# Side-chain swaps in a minibinder against a YhgA-like transposase

The target is a YhgA-like transposase from Gammaproteobacteria.

Target sequence: MAAALFRLEHNRDEQDMLQVLGHLVDWLKAPEQTGLRRSFVVWIRRVMLPHRAPGPLPEFNDLQDLHEVHDMLAEHIKKWPERWEEKGRQEGRQEAEAHALESKRNAVRKLIALTEMDDQTIAEIEELPIEEVARIRAETQH

Starting binder sequence: SEEEEERRREKIFLLDLSFAIFLLKLVKIVKNSGSPEQKRKIKEELKKMAEPEGMRKLIQIFADKYGLPPSEYDELVPPFQEFLKFLLEELQ

Computed backbone of the complex, before any changes:
């Protein structure tokens, strides 16, 4: 039961991350971002995929490789919900959403405590309304 | 077991991706839209992460979402610091 609820929470977070990643990939297409694009592809190829995915991985060297990596990640993550939908269907979706929201609020509290970033930046990072970040800041600072 | 190993890999995969997204969002704000003050603050936070303990503290925020202990994410510090070096070069 706890394991099934945990996986439902991560499936939702994964869908949100894929959407954000897609927007970042689109931004990285611009010629001005060639250095960042190459660095991100290198990091994905050398660090993330070899240590986290089973089996041999192809080498990637250009913009098409970044779109292929994004498509591969999206395909991989979509299969996680399919594997868990059958097992976790009895779990309440509302309970999973409440836990995910609380997790975001905890991350905001830690970012407020550990960094000098403003509410707008934190709101973009955690994808919460800026008013909610401001409310959390008031709670943690009096 | 094989199932436990798969779950661990999934958690670490999610941590890697979420933290990489976090860093890219910061760089995007600096490059695209931030006010001079916002850019300055973000650059200062990125530079704090150049120290291993600074990087570890921020990775921990995201690792806590997945219940990952230090033994699972301490080894991520060097690769993310290498990535950070490239990001800082792009910001100047």
């Amino acid at each position: 039961m706890a394991a099934a609820l945990f996986r439902l929470e991560h499936n939702r977070d994964e869908q949100d991350m894929l959407q954000v990643l897609g927007h970042l990939v689109d931004w990285l297409k611009a010629p001005e971002q060639t250095g960042l694009r190459r660095s991100f592809v290198v990091w994905i190829r050398r660090v993330m995929l070899p240590h986290r995915a089973p089996g041999p991985l192809p080498e990637f060297n250009d913009l098409q490789d970044l779109h292929e990596v994004h498509d591969m990640l999206a395909e991989h993550i979509k299969k996680w919900p399919e594997r868990w939908e059958e097992k976790g269907r009895q779990e309440g979706r509302q309970e999973a959403e409440a836990h995910a929201l609380e997790s975001k609020r905890n991350a905001v509290r830690k970012l407020i405590a550990l960094t000098e970033m403003d509410d707008q930046t934190i709101a973009e990072i955690e994808e919460l309304p800026i008013e909610e970040v401001a409310r959390i800041r008031a709670e943690t600072q009096h | 077991s094989e199932e436990e190993e798969e779950r661990r890999r999934e958690k670490i995969f999610l941590l890697d991706l979420s933290f990489a997204i976090f860093l890219l969002k910061l760089v995007k704000i600096v490059k695209n839209s931030g006010s001079p003050e916002q850019k300055r603050k973000i650059k200062e936070e990125l530079k704090k992460m150049a120290e291993p303990e600074g990087m570890r503290k921020l990775i921990q925020i995201f690792a806590d979402k997945y219940g990952l202990p230090p033994s699972e994410y301490d080894e991520l510090v060097p690769p993310f610091q290498e990535f950070l070096k490239f990001l800082l070069e792009e910001l100047q």

All structures and binding outcomes here come from computed models of the complex, and none has been measured.

## 1. Is the binder with Glu10 to Lys and Glu45 to Leu predicted to bind worse than its parent sequence?

Yes, worse, so the starting design remains the parent sequence, the best so far. In helix 1, Lys10 keeps the contact with target Trp80 and adds a salt bridge to target Glu14. In helix 2, Leu45 touches target Thr115 and Met117, but its hydrocarbon side chain cannot replace Glu45's hydrogen bond to the backbone of target Glu116. That loss may outweigh the new bridge, though either swap could be responsible.

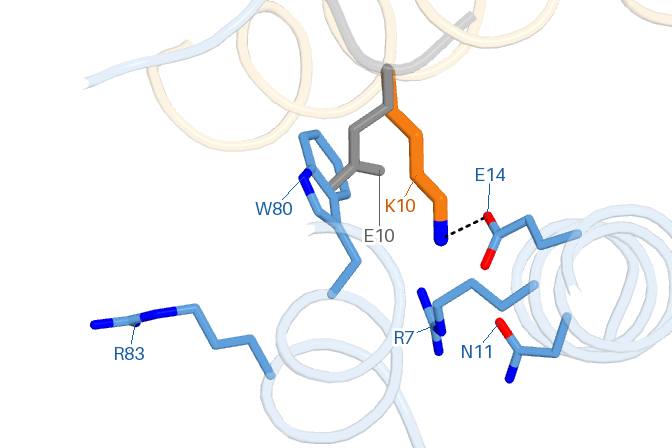
Glu10 to Lys near target Glu14, Trp80 and Arg83, with the old side chain gray, the new one orange and target residues blue. Each close-up shows one of several predicted models, with close polar atoms joined by dashes; the discussion ignores those that don't recur across predictions.

## 2. What happens to predicted affinity with Gln38 to Arg and Lys65 to Arg?

It rises, and both swaps enter the parent sequence. Arg38, in helix 2, preserves glutamine's hydrogen bond to target Thr121 and adds salt bridges to target Asp118 and Glu124. In helix 3, Lys65 only grazed target His10 and Ser103, whereas Arg65 pairs with target Glu126. Arginine's long reach and broad, positively charged tip seem to suit this acidic stretch, although the credit cannot be divided between the swaps.

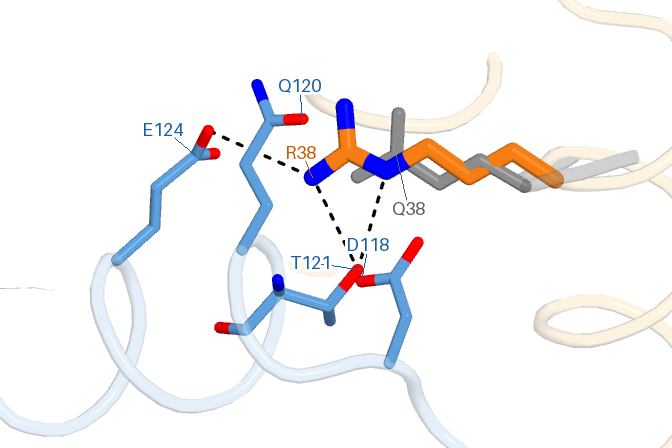
Gln38 to Arg beside target Asp118, Gln120, Thr121 and Glu124.

## 3. Does the mutant with Glu3 to Trp and Leu76 to Tyr bind more tightly in the model?

No, predicted binding is essentially unchanged, and neither swap is kept. Position 3, at the start of helix 1, has no lasting contact with either side chain. In helix 4, Tyr76 rests against target Arg52, which leucine only brushed, but binder Phe13 loses its contact with that same arginine. The added bulk may simply trade one contact for another.

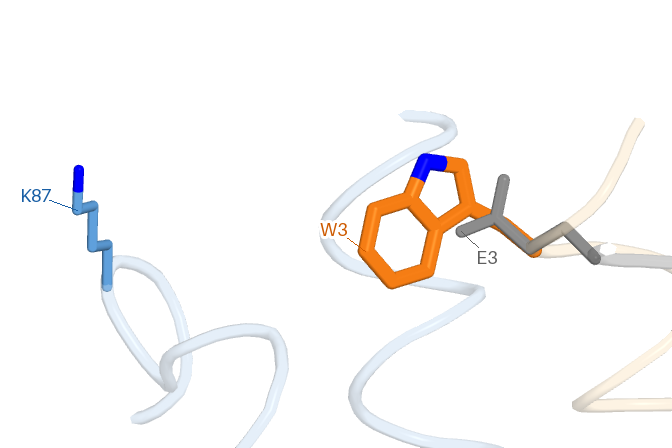
Glu3 to Trp, shown with target Lys87.

## 4. Is the mutant with Arg7 to Met and Glu90 to Asn expected to bind worse than the parent sequence?

Yes, far worse, and it is dropped. Met7, in helix 1, gains contacts with target Phe6 and Arg7, where the binder's arginine had no steady partner. In helix 4, the shorter, neutral Asn90 keeps target Leu36 but loses Gly35. Binder Glu10 also loses a salt bridge to target Arg83. These modest changes do not readily explain so large a drop.

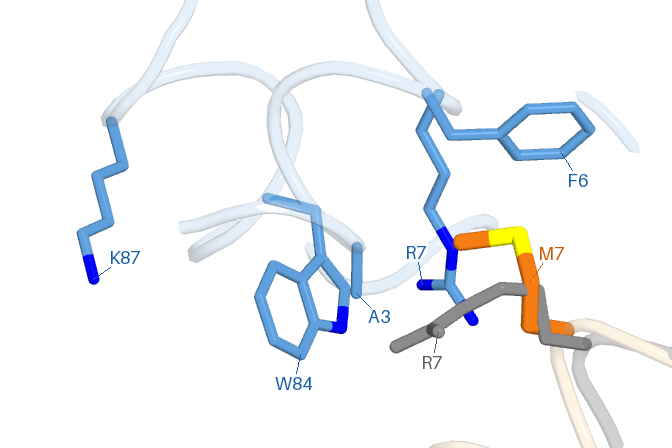
Arg7 to Met near target Phe6, Arg7, Trp84 and Lys87.

## 5. How does predicted affinity respond to Phe13 to Asn and Ala20 to Tyr?

It falls sharply, and the parent sequence stands. Both positions lie in helix 1. Phe13 nestles among target Met48, Arg52, Leu73, His76, Ile77 and Trp80, while Ala20 lies against target Trp43. Small, polar asparagine could leave the first site unfilled, and tyrosine could crowd the second. The mutant cannot be placed reliably on the target, so both explanations are tentative.

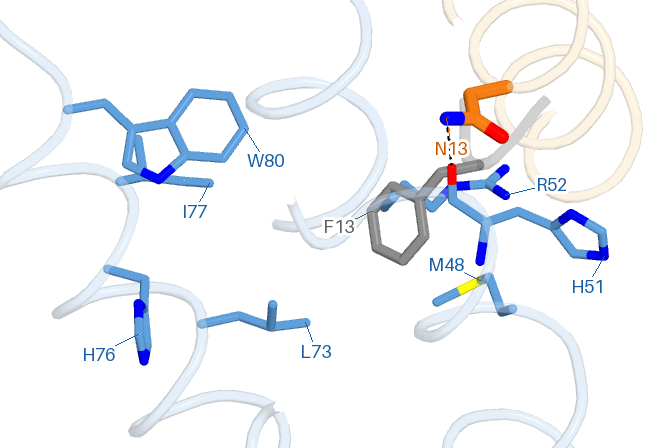
Phe13 to Asn, shown with target Met48, Arg52, Leu73, His76, Ile77 and Trp80.

## 6. Do Phe62 to Tyr and Phe86 to Met give tighter predicted binding?

Yes, and both are carried forward. In helix 3, Phe62 made only glancing contact with target Ile125 and Glu126. Tyrosine keeps the ring and adds a hydroxyl that hydrogen-bonds to that glutamate. In helix 4, flexible Met86 touches target Ser39 as phenylalanine did. The new hydrogen bond is a plausible contributor, but the swaps come together, and binder Phe22 also gains contact with target Leu111.

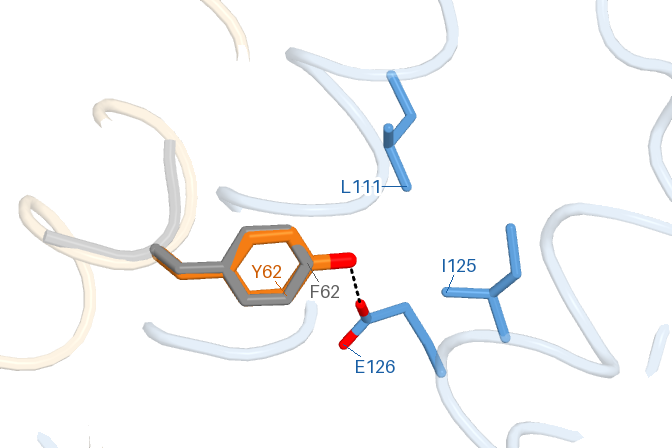
Phe62 to Tyr beside target Leu111, Ile125 and Glu126.

## 7. Is modelled binding worse with Leu26 to Val and Tyr66 to Ala?

Yes, so the parent sequence stays as it is. Val26, in helix 1, still meets target Met117 and Ile125, though a shorter side chain may fill that greasy patch less well. In helix 3, Ala66 loses tyrosine's contact with target Asp13 and finds no replacement. Both swaps trim the interface, and either could account for the decline.

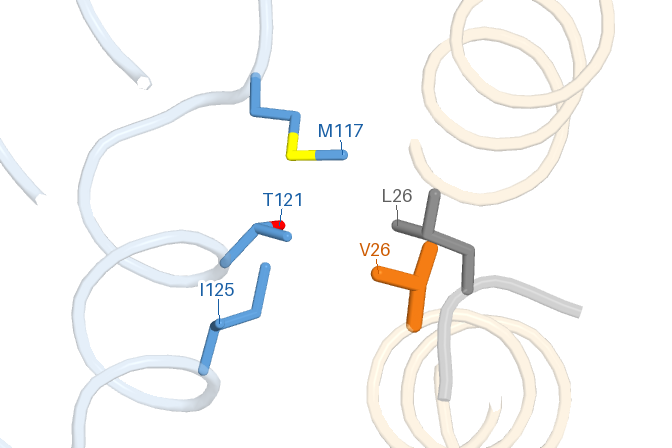
Leu26 to Val beside target Met117, Thr121 and Ile125.

## 8. What do Phe13 to Lys and Met86 to Asn do to predicted affinity?

They lower it, and both are set aside. Lys13 gives up the whole pocket around target Met48, Leu73 and Trp80, touching Val47 instead. Asn86 scarcely reaches target Ser39, where methionine made steady contact. Burying a charge in a largely hydrophobic pocket is costly, which may be why lysine lies elsewhere, but this pair cannot show how much each swap matters.

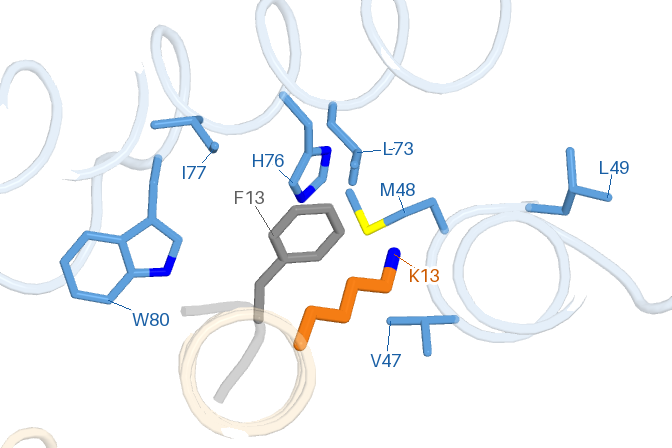
Phe13 to Lys near target Val47, Met48, Leu73 and Trp80.

## 9. Is the mutant with Glu10 to Val and Tyr66 to Ser predicted to bind more tightly?

No, more weakly, and it goes no further. In the parent sequence, Glu10 lies against target Trp80, forms a salt bridge with Arg83 and accepts a hydrogen bond from Trp84. Nonpolar valine retains only the Trp80 contact. Ser66, like alanine earlier, loses target Asp13. Both positions may prefer their original side chains, though neither is changed alone.

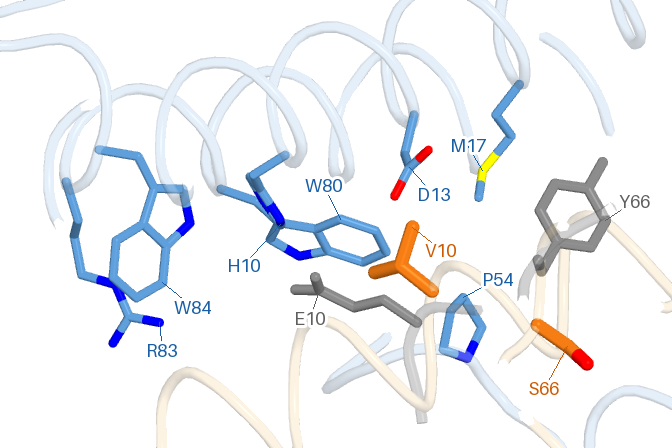
Glu10 to Val and Tyr66 to Ser, with target His10, Asp13, Trp80, Arg83 and Trp84.

## 10. Does Phe80 to Gln make predicted binding worse?

No, it improves, and Gln80 joins the parent sequence. In helix 4, Phe80 leans on target Trp43, which glutamine hardly touches, so the local contacts do not explain the gain. Elsewhere, binder Glu45 picks up target Met117, binder Leu58 meets Thr115 and binder Gln60 meets Leu114. Removing the ring perhaps lets helices 2 and 3 settle more favorably against the target.

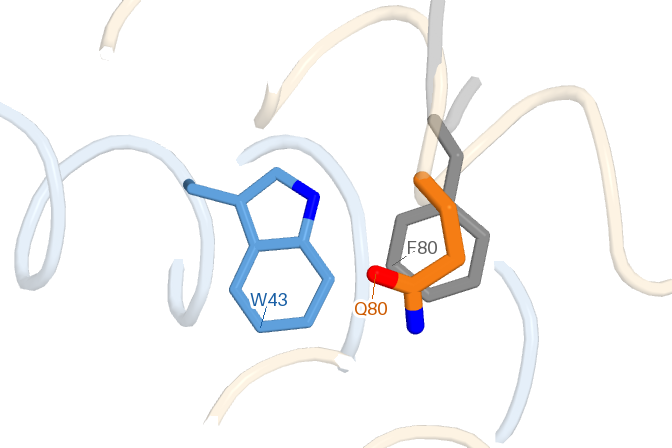
Phe80 to Gln beside target Trp43.

## 11. Where does predicted affinity go with Lys25 to Phe?

It goes down, so lysine stays. From helix 1, Lys25 runs along target Leu24 and Ile125, hydrogen-bonds to the Ile125 backbone and forms a salt bridge with target Glu127. Phenylalanine exchanges all of this for contact with target Trp27. The site appears to need both parts of lysine: a hydrocarbon stem for packing and a charged tip for polar partners.

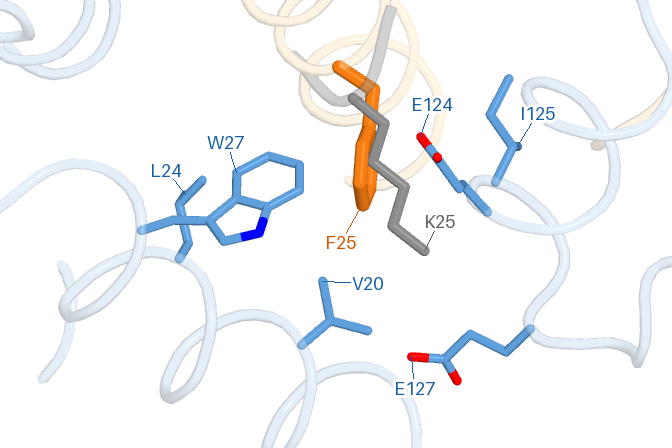
Lys25 to Phe among target Leu24, Trp27, Ile125 and Glu127.

## 12. Does Tyr62 to Arg tighten binding in the model?

No, predicted binding holds steady, and Tyr62 remains. Arginine replaces tyrosine's hydrogen bond to target Glu126 with a salt bridge to the same residue. Either way of engaging the glutamate seems to serve. The extra charge may add little because binder Arg65 already pairs with it.

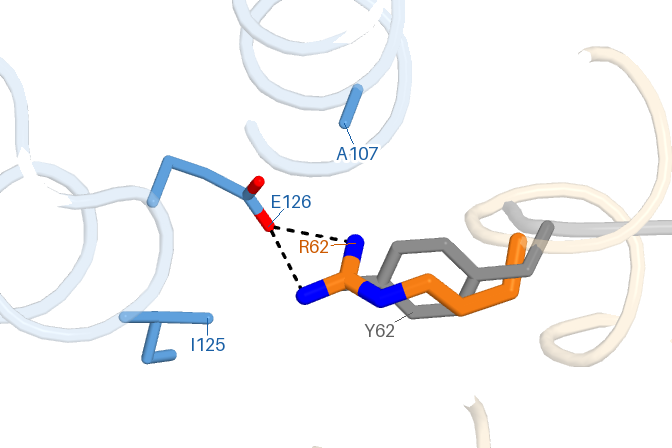
Tyr62 to Arg near target Ala107, Ile125 and Glu126.

## 13. Is the mutant with Leu14 to Lys and Ile61 to Val computed to bind worse?

Yes, and neither swap is retained. In helix 1, Lys14 gains a salt bridge to target Asp13 and touches Met17, but loses leucine's contacts with target Glu14 and Trp80. In helix 3, Val61 keeps isoleucine's partners, target Ala107, Lys110 and Leu111, with one carbon fewer. Reduced hydrophobic packing at either site could outweigh the new charge pair.

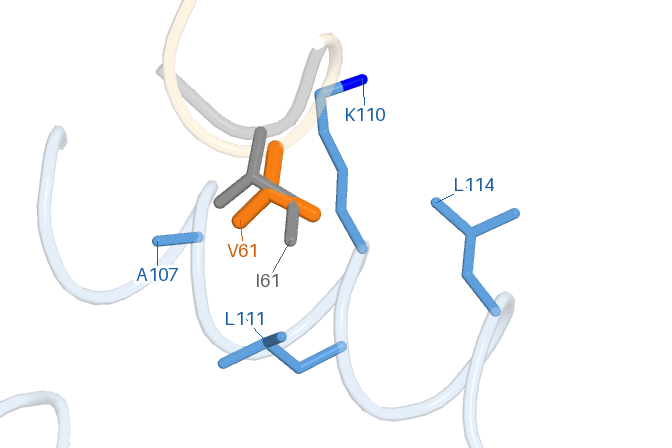
Ile61 to Val beside target Ala107, Lys110, Leu111 and Leu114.

## 14. What happens to predicted affinity with Phe13 to Lys alone?

It falls, so the parent sequence keeps Phe13. Lysine finds no stable partner on the target. The neighbors suffer too: binder Glu10 and Leu14 lose target Trp80, and binder Ile12 loses target Arg52. With no second swap involved, this supports the idea that the ring anchors this part of helix 1.

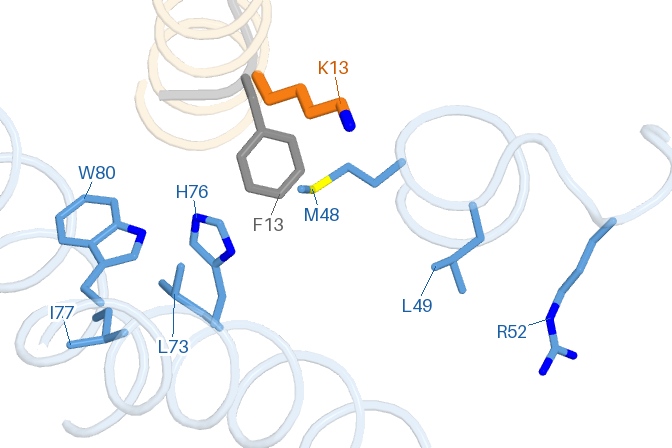
Phe13 to Lys, with target Met48, Leu49, Arg52, Leu73, His76, Ile77 and Trp80.

## 15. Are Phe13 to Leu and Leu26 to Asp expected to strengthen binding?

No, predicted binding weakens, and the mutant is discarded. Leu13 is hydrophobic, yet keeps only target Met48 from phenylalanine's pocket, suggesting that size and shape matter too. Asp26 puts a short, charged side chain by target Met117 and Ile125 and makes only faint contact. Both swaps lose packing, so the blame cannot be assigned to one.

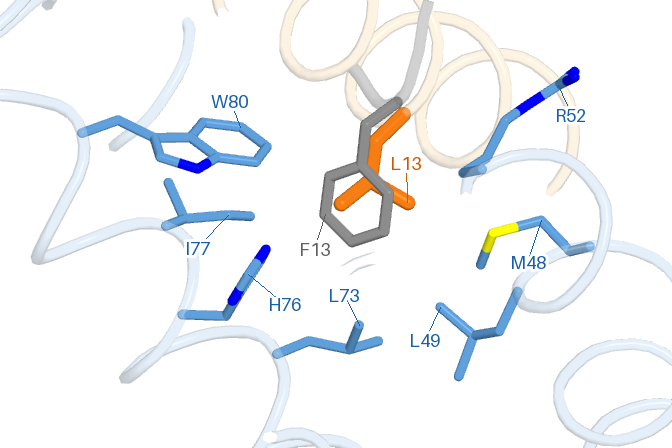
Phe13 to Leu near target Met48, Leu73, His76 and Trp80.

## 16. Is predicted binding worse with Ile61 to Arg and Glu90 to Leu?

Yes, far worse, and the parent sequence is unchanged. The binder shifts on the target. Arg61 leaves target Ala107, Lys110 and Leu111 and only skims Leu114, while Leu90 moves from target Gly35 and Leu36 to Trp27 and Leu28. Binder Lys25 and Arg38 lose their salt bridges to target Glu127 and Asp118. A long, positive side chain beside target Lys110 may fit poorly, but either swap could drive the movement.

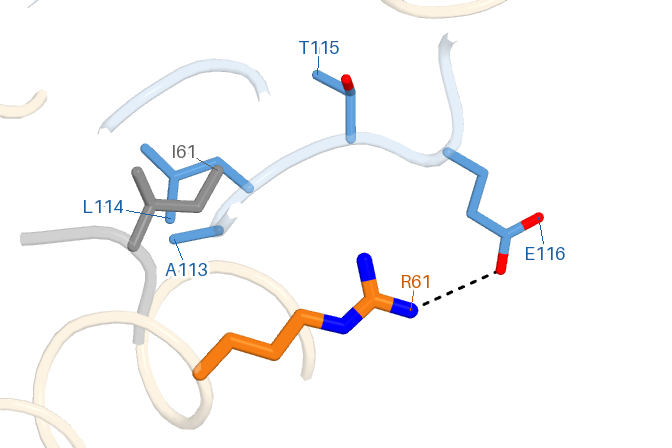
Ile61 to Arg near target Ala113, Leu114, Thr115 and Glu116, with the old binder laid onto the new pose.

## 17. How does Glu90 to Tyr affect predicted affinity?

It lowers it, so Glu90 stays. Near the end of helix 4, tyrosine touches target Gly35 and Leu36 just as glutamate does, and the contacts offer no explanation. The mutants carrying asparagine or leucine here also lose ground, albeit with second swaps. All of them remove the negative charge, which hints that it matters.

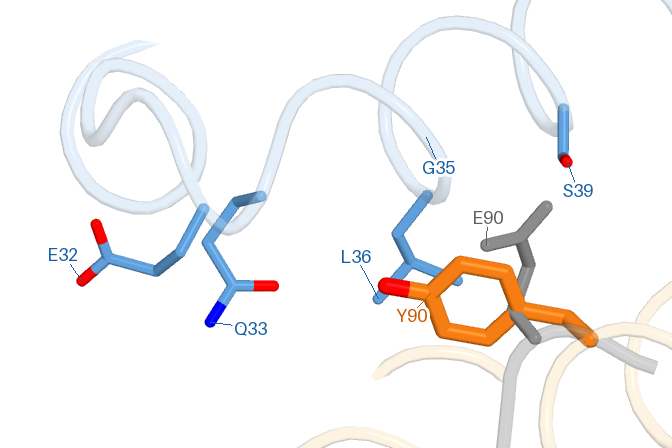
Glu90 to Tyr near target Gln33, Gly35, Leu36 and Ser39.

## 18. Does the mutant with Ile12 to Arg and Phe83 to Met bind more tightly in the model?

No, predicted binding is much weaker, and both swaps are dropped. In helix 1, Ile12 rests on target Arg52, but Arg12 loses that contact, possibly through repulsion between like charges. In helix 4, Met83 still meets target Phe40 and Trp43, though without an aromatic ring to set against theirs. Binder Phe13 also slips from target His76 and Ile77, so the damage may spread beyond the swapped positions.

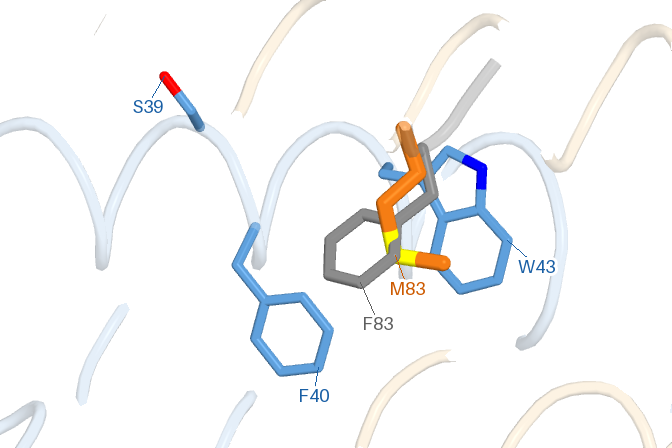
Phe83 to Met beside target Ser39, Phe40 and Trp43.

## 19. Is the Ile61 to Asp mutant predicted to bind worse than the parent sequence?

Yes, and isoleucine stays. Asp61 touches target Lys110 and Leu114 but loses Ala107 and Leu111, and it forms no salt bridge with the lysine. Alongside the mutants carrying valine or arginine, this suggests that the site favors a well-fitting hydrophobic side chain over either charge.

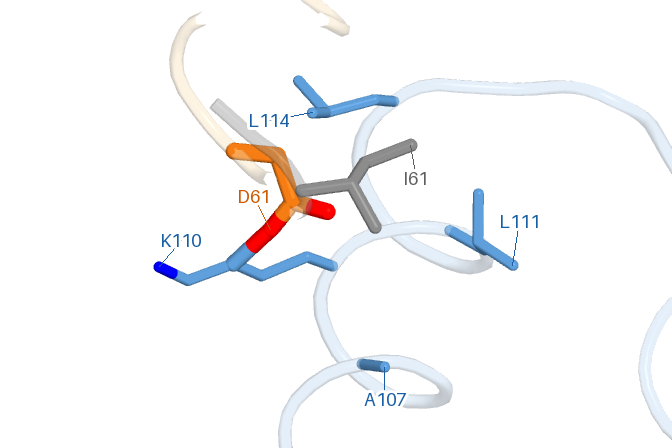
Ile61 to Asp beside target Ala107, Lys110, Leu111 and Leu114.

## What does this target want from a binder?

The best design is mutant 10, which carries Gln38 to Arg, Phe62 to Tyr, Lys65 to Arg, Phe80 to Gln and Phe86 to Met. Its modelled interface is confident, and it is predicted to bind far better than the starting design.

Final binder sequence: SEEEEERRREKIFLLDLSFAIFLLKLVKIVKNSGSPERKRKIKEELKKMAEPEGMRKLIQIYADRYGLPPSEYDELVPPQQEFLKMLLEELQ

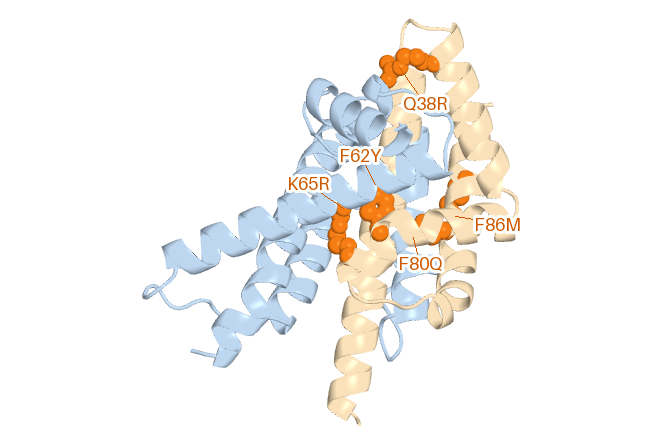
The whole final complex, with the target pale blue, the binder pale orange and side chains that differ from the start as orange spheres.

The predictions favor well-fitting hydrophobic anchors, notably binder Phe13 in the pocket around target Met48, Leu73 and Trp80, and binder Ile61 against target Ala107 and Leu111. Paired swaps give less direct support for keeping binder Ile12, Leu14, Leu26 and Phe83.

Along the target's acidic stretch, the predictions favor positive charges and hydrogen-bond donors: binder Lys25 for Glu127, Arg38 for Asp118 and Glu124, and Arg65 with Tyr62 or Arg62 for Glu126. In helix 4, they prefer glutamine to phenylalanine at position 80, accommodate methionine at 86 and favor keeping Glu90, for reasons the contacts leave unclear.

They argue against shrinking the anchors or giving them a charge, replacing Lys25 with an aromatic ring, and trading hydrophobic packing for a salt bridge.